The target was a bacterial protein containing a DSBA-like thioredoxin domain.

Target sequence: MIMKRSLTVYFDYTCPYCYRGIMNLIEMLPDFPELSVSWISCEAHPYPETPFMHSDLASQAMLITAELGGDLIAFHQKIFHAHFIEHQRIDAPSILADIAAGCGADRDKVMAALEKGQYRQAVLDNNTLVWGTLKFEAVPCYQSKSRLLASREDVMISRNQLKDFLDQAAKG

The starting design was a helical minibinder of 63 residues: MTEYQRYVRRFERLIEAYIRAGMSDEEIIAALDAIDDEELQRLRYKAGGYIAMKREELAEAAQ

Modelled complex:
Amino acid sequence: MIMKRSLTVYFDYTCPYCYRGIMNLIEMLPDFPELSVSWISCEAHPYPETPFMHSDLASQAMLITAELGGDLIAFHQKIFHAHFIEHQRIDAPSILADIAAGCGADRDKVMAALEKGQYRQAVLDNNTLVWGTLKFEAVPCYQSKSRLLASREDVMISRNQLKDFLDQAAKG
Amino acid sequence: MTEYQRYVRRFERLIEAYIRAGMSDEEIIAALDAIDDEELQRLRYKAGGYIAMKREELAEAAQ
Repeated sequence: MIMKRSLTVYFDYTCPYCYRGIMNLIEMLPDFPELSVSWISCEAHPYPETPFMHSDLASQAMLITAELGGDLIAFHQKIFHAHFIEHQRIDAPSILADIAAGCGADRDKVMAALEKGQYRQAVLDNNTLVWGTLKFEAVPCYQSKSRLLASREDVMISRNQLKDFLDQAAKG
Repeated sequence: MTEYQRYVRRFERLIEAYIRAGMSDEEIIAALDAIDDEELQRLRYKAGGYIAMKREELAEAAQ
């Protein structure tokens, strides 16, 4: 029986550092079966800022996909691929619903939940948590109990830094 | 191909070209700032992250 240890990941789907960090994490996770991951998606550039593309709807689609029993690892991979490789608009509900459907969520239910803003407040609460309460400088951030590996502005967390953190988190 | 896709792909190609030319991150940022193109400047706020991403991708491809 494997003892589960928590790992919390704070990230933004439109952030290049998060893309590389989470792809690296997903690649490493099979080596750490004792880790149970909680995903906290947020906006690095929330309203009233006017970034080229807001990530709030993608964050909502993640929560909807999870509620509907979809594969979140697949969802992360597909969203990042759509944004950074295909350069698709991941602020478009139809794109998000198609991706979620490919991950096992009912497409019509995803569209309906996005249209009514079912998880809008949850994303706003995540923004407040990350930037207001925890006062992180940047994302991604990785947390296990009292241990924290936090991004600094414009500095990539290396694969080795992440692996060392996961080694420690898996041991307790 | 959407208008957004054209802007982003041009932005990525410029960053890659600057990296291959041996430019530092600071030099790349200065080069991007000097481009008189409104569409590219809308992506400027992401330049640091895109540079880091491209450097890692090119390093992996060289292995």

The site on the target included a stretch from Asp12 to Arg20, a loop carrying His45, Pro51 and Phe52, a segment from His83 to Arg89, and a loop bearing Asp154 and Met156. Every structure and effect on binding described here came from computation, not experiment. Each variant was made from, and compared with, the best design so far, called the parent sequence.

The first variant changed arginine 9 to lysine in the binder's first helix, where the arginine lay against the target's His87. It underperformed in silico and was dropped. No reliable pose emerged, but since lysine kept the positive charge, charge alone probably did not account for arginine's contribution.

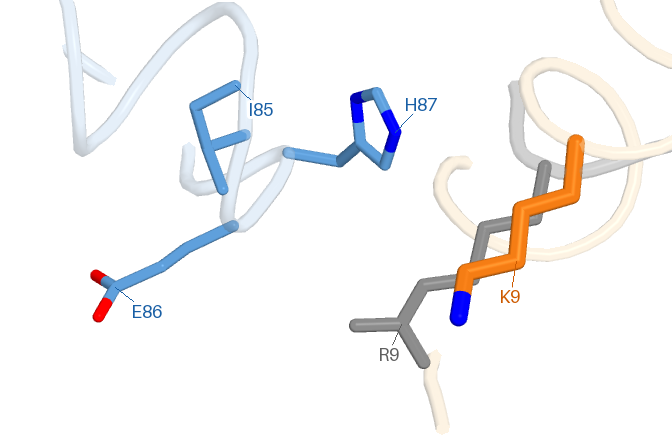
Arginine 9 to lysine near the target's Glu86 and His87, with the old side chain gray, the new one orange and target residues blue. Throughout, dashed lines are the polar contacts of just the one model drawn; some don't hold up in repeat predictions, and the text doesn't count them.

Next came tyrosine 45 to arginine with tyrosine 50 to valine. Tyr45, in a binder loop, had rested on the target's His45 and Pro51 and hydrogen-bonded to its Phe52 backbone; Tyr50, in the fourth helix, had covered the target's Pro16 and Phe84. The predicted effect was negative. The binder could not be placed with confidence, though losing aromatic rings against prolines was a plausible cost.

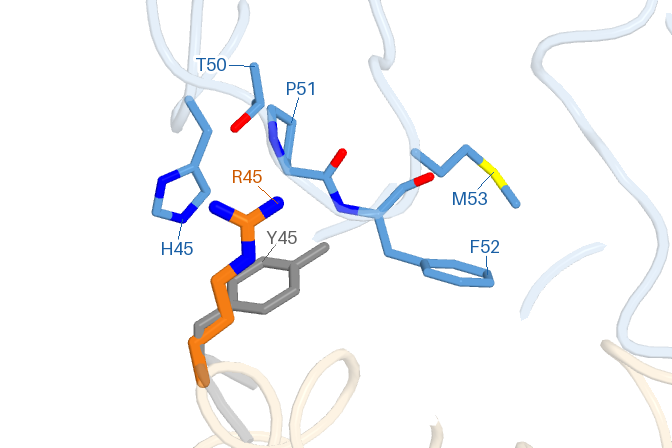
Tyrosine 45 to arginine, overlaid on the parent's pose, beside the target's His45, Pro51 and Phe52.

Valine 8 to alanine was paired with glutamate 57 to arginine. The valine had contacted the target's His87, while the glutamate only grazed its Tyr19 and Arg20. The pair was predicted to impair binding. With no dependable structure, the smaller side chain and the reversed charge both remained possible causes.

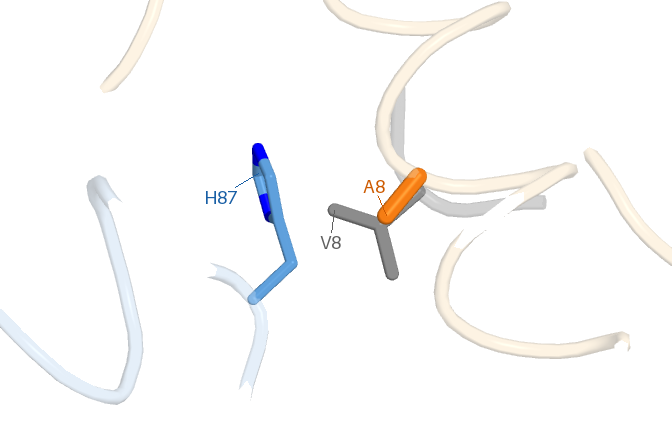
Valine 8 to alanine beside the target's His87.

Another variant combined valine 8 to alanine, leucine 43 to isoleucine and alanine 52 to glycine. On the target, the valine had touched His87, the leucine Phe52, and the alanine Tyr17 and Met156. This combination underperformed in silico. Its pose was uncertain; reduced nonpolar surface or weaker helices might have contributed, since glycine favors a helix much less than alanine does.

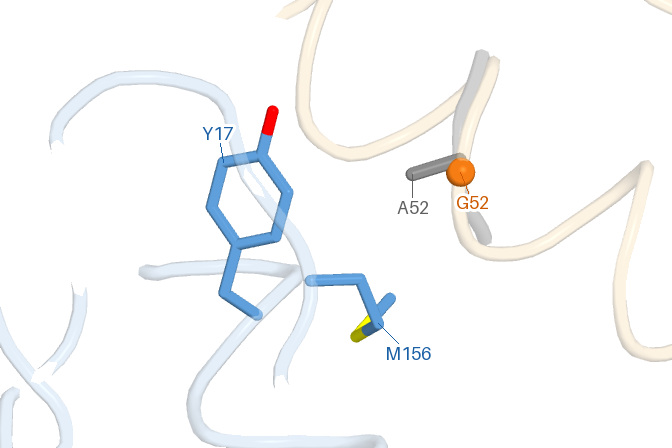
Alanine 52 to glycine, overlaid on the parent's pose, near the target's Tyr17 and Met156.

Isoleucine 28 to alanine, glycine 48 to arginine and methionine 53 to leucine followed. The isoleucine had no lasting target contact, the glycine backbone hydrogen-bonded to the target's Tyr17, and the methionine lay among its Pro16, Tyr19, Arg20 and Phe84. The variant was predicted to improve binding and became the parent sequence. Leu53 occupied the same patch, and Arg48 reached the target's Asp154, although binder residues 49 and 52 lost contacts with the target's Tyr17, and Glu60 lost its salt bridge to the target's Arg20. A positive charge beside aspartate may have helped, but no edit was tested alone.

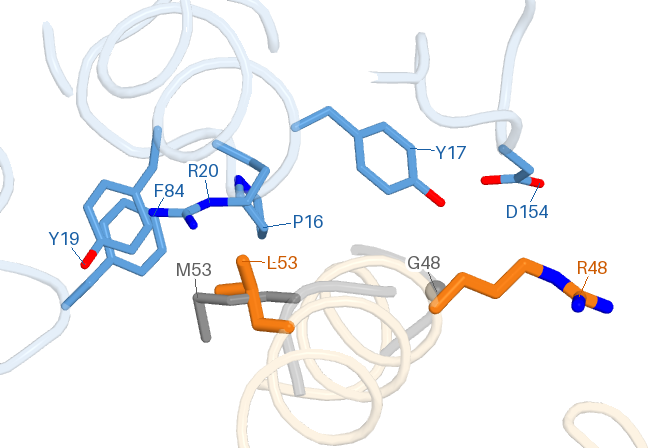
Methionine 53 to leucine and glycine 48 to arginine, with the target's Pro16, Tyr17, Phe84 and Asp154.

Arginine 9 to phenylalanine then put a ring in place of the charged side chain lying against the target's His87. The predicted effect was strongly negative. No trustworthy pose was available to explain why.

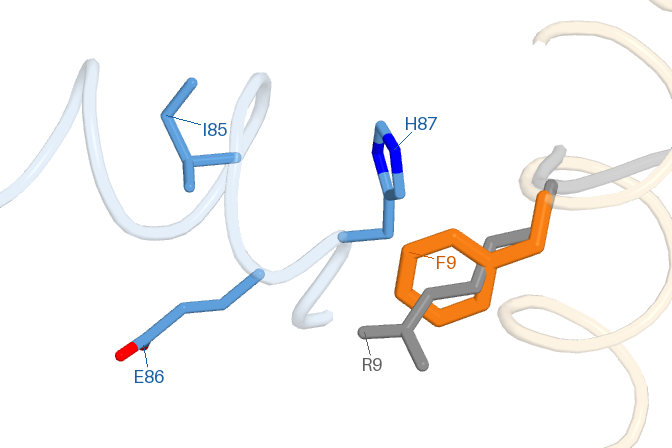
Arginine 9 to phenylalanine near the target's Ile85, Glu86 and His87.

Lysine 46 to phenylalanine altered a binder loop residue that had hydrogen-bonded to the target's Thr14 backbone and to its His83. Predicted binding was essentially unchanged, and the edit was not kept. The ring settled against the target's Thr14, Pro16, His45 and Pro51, and the binder's Arg42 gained hydrogen bonds to the target backbone. These gains may have roughly offset the lysine's lost bonds.

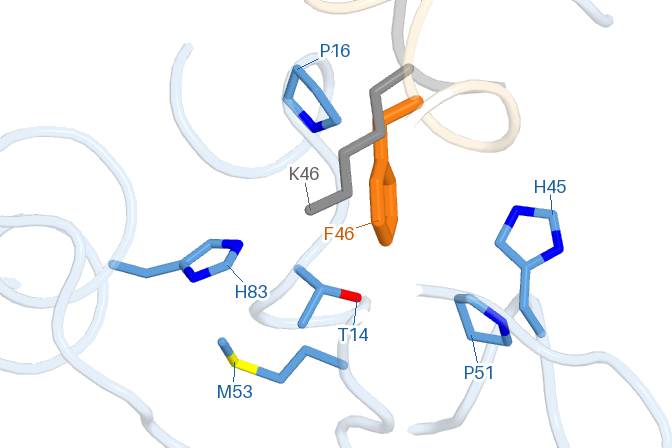
Lysine 46 to phenylalanine among the target's Thr14, Pro16, His45 and His83.

Leucine 43 to valine, leucine 53 to methionine and glutamate 56 to aspartate were made together. Leu43 had touched the target's Phe52, Leu53 the patch around its Pro16 and Phe84, and Glu56 had formed a salt bridge with its Arg20. The variant underperformed by a wide margin in silico. Its placement was unresolved, but the shorter valine and aspartate might have struggled to reach their partners.

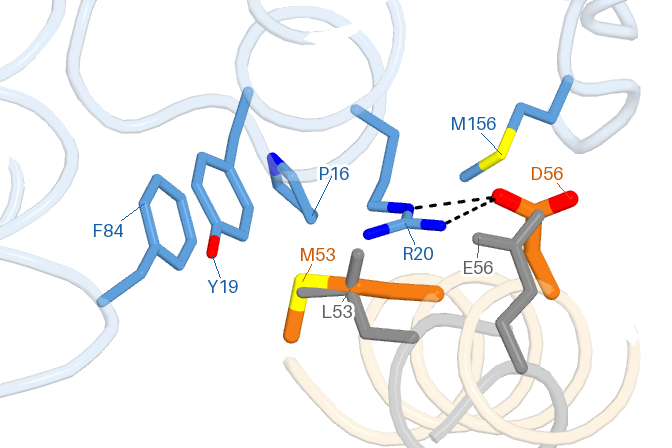
Leucine 53 to methionine and glutamate 56 to aspartate near the target's Pro16, Arg20 and Phe84.

The next edits were tyrosine 45 to methionine, arginine 48 to methionine and glycine 49 to valine. On the target, the tyrosine had met His45 and Pro51, the arginine had met Asp154, and the glycine had brushed Pro16 and Tyr17. Together they were predicted to impair binding severely. Without a credible pose, the lost ring, the lost charge and crowding by valine were all candidate explanations.

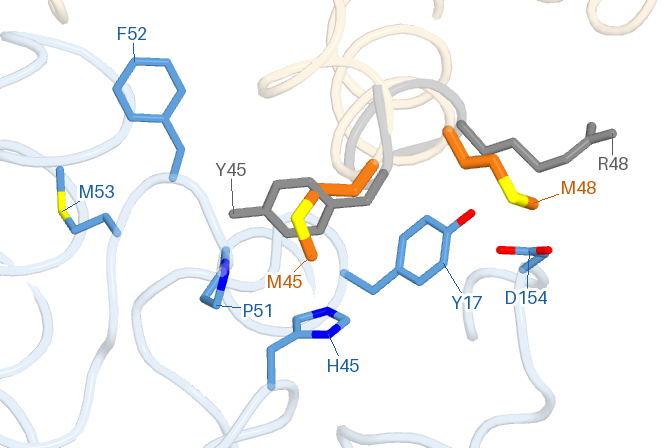
Tyrosine 45 to methionine and arginine 48 to methionine, overlaid on the parent's pose, with the target's His45, Pro51 and Asp154.

Arginine 42 to histidine, tyrosine 45 to glutamate and lysine 46 to arginine changed the binder's third helix and the adjoining loop. The old residues had contacted, respectively, the target's Phe52, its His45 and Pro51, and its Thr14 and His83. The predicted effect was negative. New contacts could not be assigned, though this was another setback involving Tyr45, hinting that its ring mattered.

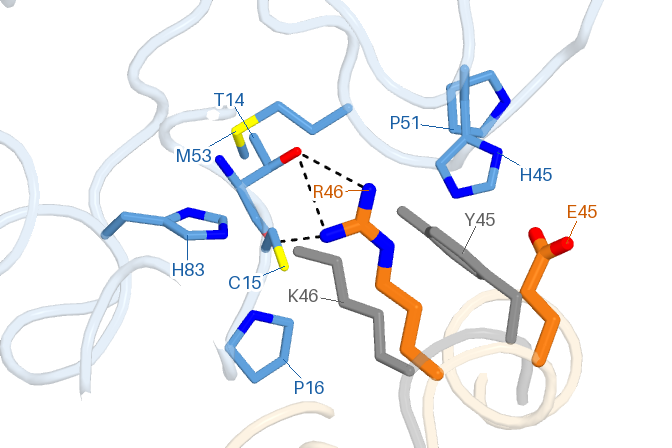
Lysine 46 to arginine and tyrosine 45 to glutamate near the target's Thr14, His45, Pro51 and His83.

Arginine 9 to phenylalanine returned alongside lysine 46 to tyrosine and alanine 52 to phenylalanine. The arginine had leaned on the target's His87, the lysine had bonded to its Thr14 and His83, and the alanine had scarcely reached its Tyr17 and Met156. This variant greatly outperformed the parent sequence in silico and replaced it.

Tyr46 hydrogen-bonded to the target's Asp12 and Thr14 and fitted against its Cys15, Pro16 and His45. The binder's new Phe52 spread over the target's Tyr17, Arg20 and Met156, and the binder's Arg42 bonded to the target backbone at Thr50 and Pro51. Phe9 made no steady contact and had been harmful alone, so the gain probably came from one or both of the other rings.

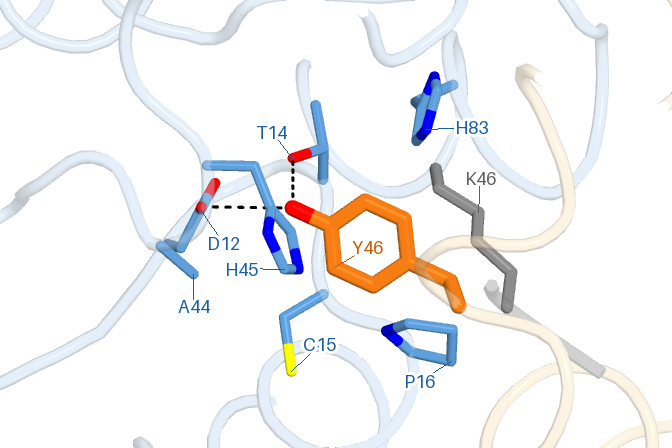
Lysine 46 to tyrosine among the target's Asp12, Thr14, Cys15, Pro16 and His45.

Valine 8 to alanine, tyrosine 46 to phenylalanine and glutamate 56 to leucine came next. The valine had touched the target's His87, the tyrosine had bonded to its Asp12 and Thr14, and the glutamate had paired with its Arg20. A large negative effect was predicted. Phe46 lost the tyrosine's contacts and only skimmed the target's Phe52, Met53 and His83, while the binder's Arg42 lost its bonds to the target's Thr50 and Pro51. Ala8 and Leu56 kept their neighbors, but the salt bridge vanished. The polar losses likely outweighed a new hydrogen bond from the binder's Tyr50 to the target's His87.

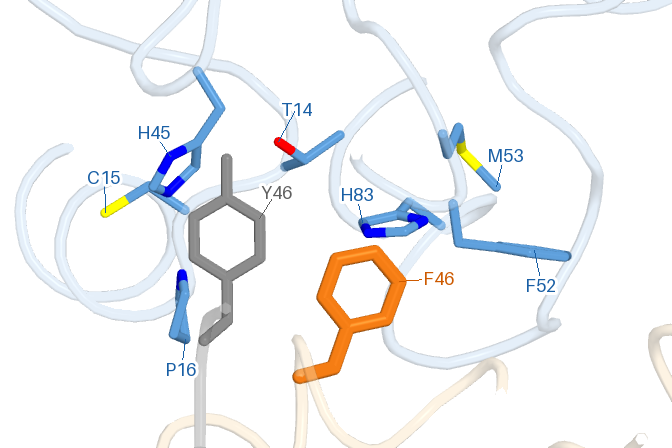
Tyrosine 46 to phenylalanine with the target's Thr14, His45, Phe52 and His83.

Tyrosine 50 to aspartate replaced the ring covering the target's Pro16 and Phe84. This single edit was predicted to impair binding greatly. No convincing pose resulted, but a short, charged side chain was presumably a poor match for that nonpolar surface.

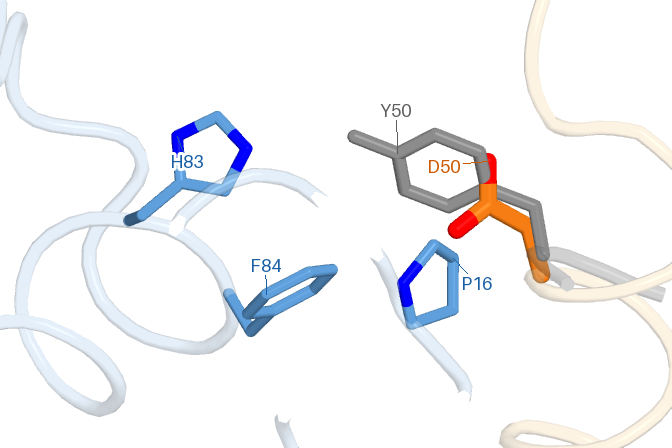
Tyrosine 50 to aspartate beside the target's Pro16, His83 and Phe84.

Tyrosine 4 to phenylalanine removed the hydroxyl from a first-helix ring nestled among the target's Phe52, Met53, His87 and Arg89. The variant underperformed in silico. The ring kept those neighbors, yet the binder's Tyr7 lost contact with the target's Phe52, and the binder's Arg42 lost hydrogen bonds to the same loop. The hydroxyl may have helped to position the binder there.

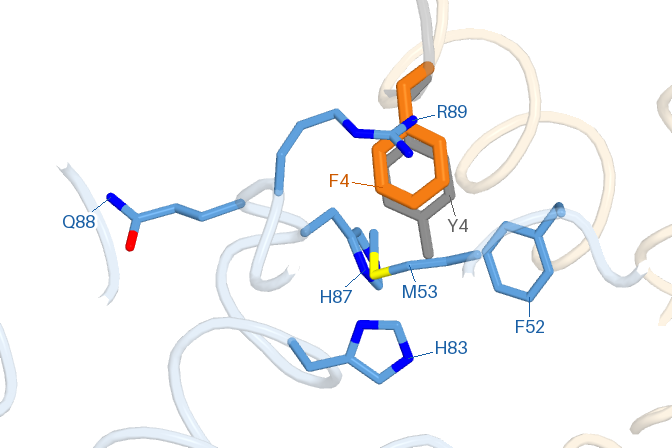
Tyrosine 4 to phenylalanine among the target's Phe52, Met53, His87 and Arg89.

Arginine 13 to aspartate reversed a charge in the first helix, at a position without steady target contact. The predicted effect was positive, and the edit entered the parent sequence. The aspartate made no steady contact either, so the contacts did not explain the gain.

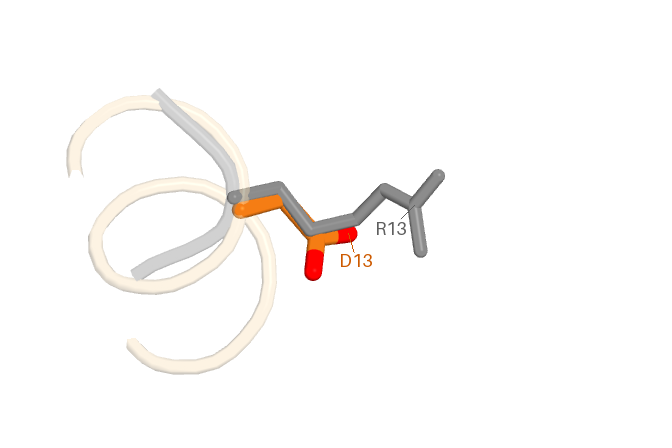
Arginine 13 to aspartate, with no target residue close enough to be drawn.

Phenylalanine 9 to tyrosine was combined with tyrosine 46 to glutamate. In this parent sequence, Phe9 rested on the target's His87, while Tyr46 bonded to its Thr14 and touched its Cys15, Pro16 and His45. The pair was predicted to improve binding and was carried forward. Tyr9 stayed against the target's His87; Glu46 touched its Pro16 and hydrogen-bonded to its His45, despite lying near the like charge of its Asp12. That bond or the more polar ring at position 9 might have helped, but their effects could not be separated.

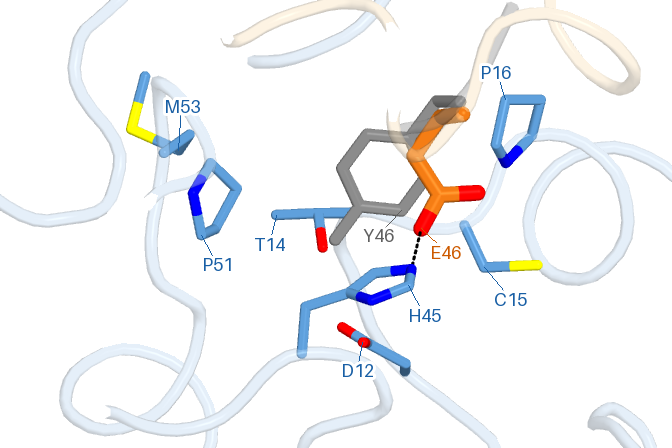
Tyrosine 46 to glutamate near the target's Asp12, Thr14, Pro16 and His45.

Glutamate 39 to glutamine neutralized a third-helix residue that only brushed the target's Phe52. The predicted effect was about neutral, and the parent sequence stood. Glutamine made the same glancing contact, suggesting that charge mattered little there.

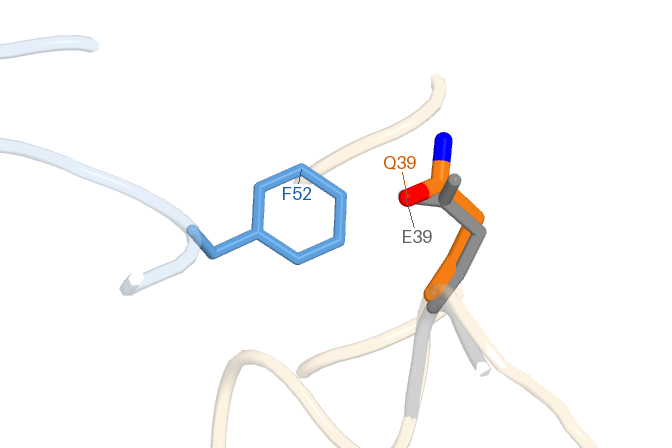
Glutamate 39 to glutamine beside the target's Phe52.

The best design overall was therefore the variant that introduced Tyr9 and Glu46, which also inherited Asp13, Ala28, Arg48, Phe52 and Leu53. It far outperformed the starting design in silico, with a confidently predicted interface.

Final sequence: MTEYQRYVYRFEDLIEAYIRAGMSDEEAIAALDAIDDEELQRLRYEARGYIFLKREELAEAAQ

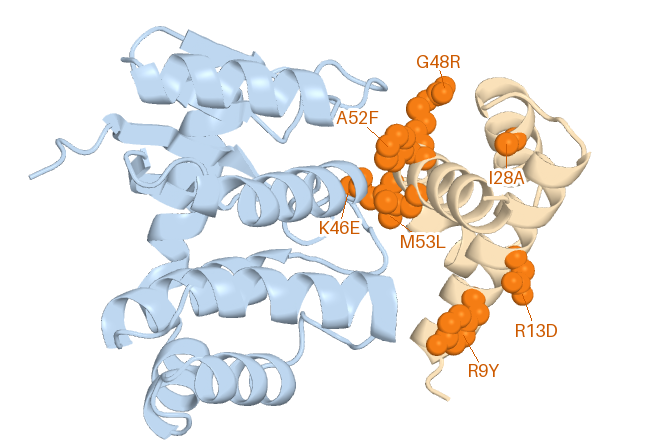
The whole final complex, with the target pale blue, the binder pale orange and side chains that differ from the start as orange spheres.

For this target, the predictions favored nonpolar packing bordered by polar partners. In the binder's fourth helix, that meant Tyr50 and Leu53 against the target's Pro16 and Phe84, a ring at position 52 over its Tyr17 and Met156, and Arg48 and Glu56 pairing with its Asp154 and Arg20. The binder's Tyr4, Tyr7, Arg42, Leu43 and Tyr45 held the target loop around Pro51 and Phe52, while binder positions 5, 8, 9 and 12 surrounded the target's His87. Position 46 accepted varied side chains, with hydrogen-bonding tyrosine or glutamate in the best designs, and aspartate was preferred to arginine at 13.

The predictions argued against aspartate at binder position 50, removing the hydroxyl of Tyr4, and swapping Arg9 for lysine or phenylalanine without other changes. Less certainly, because those edits came in groups, they also disfavored replacing Tyr45, shrinking Val8, or altering Leu43 or Glu56.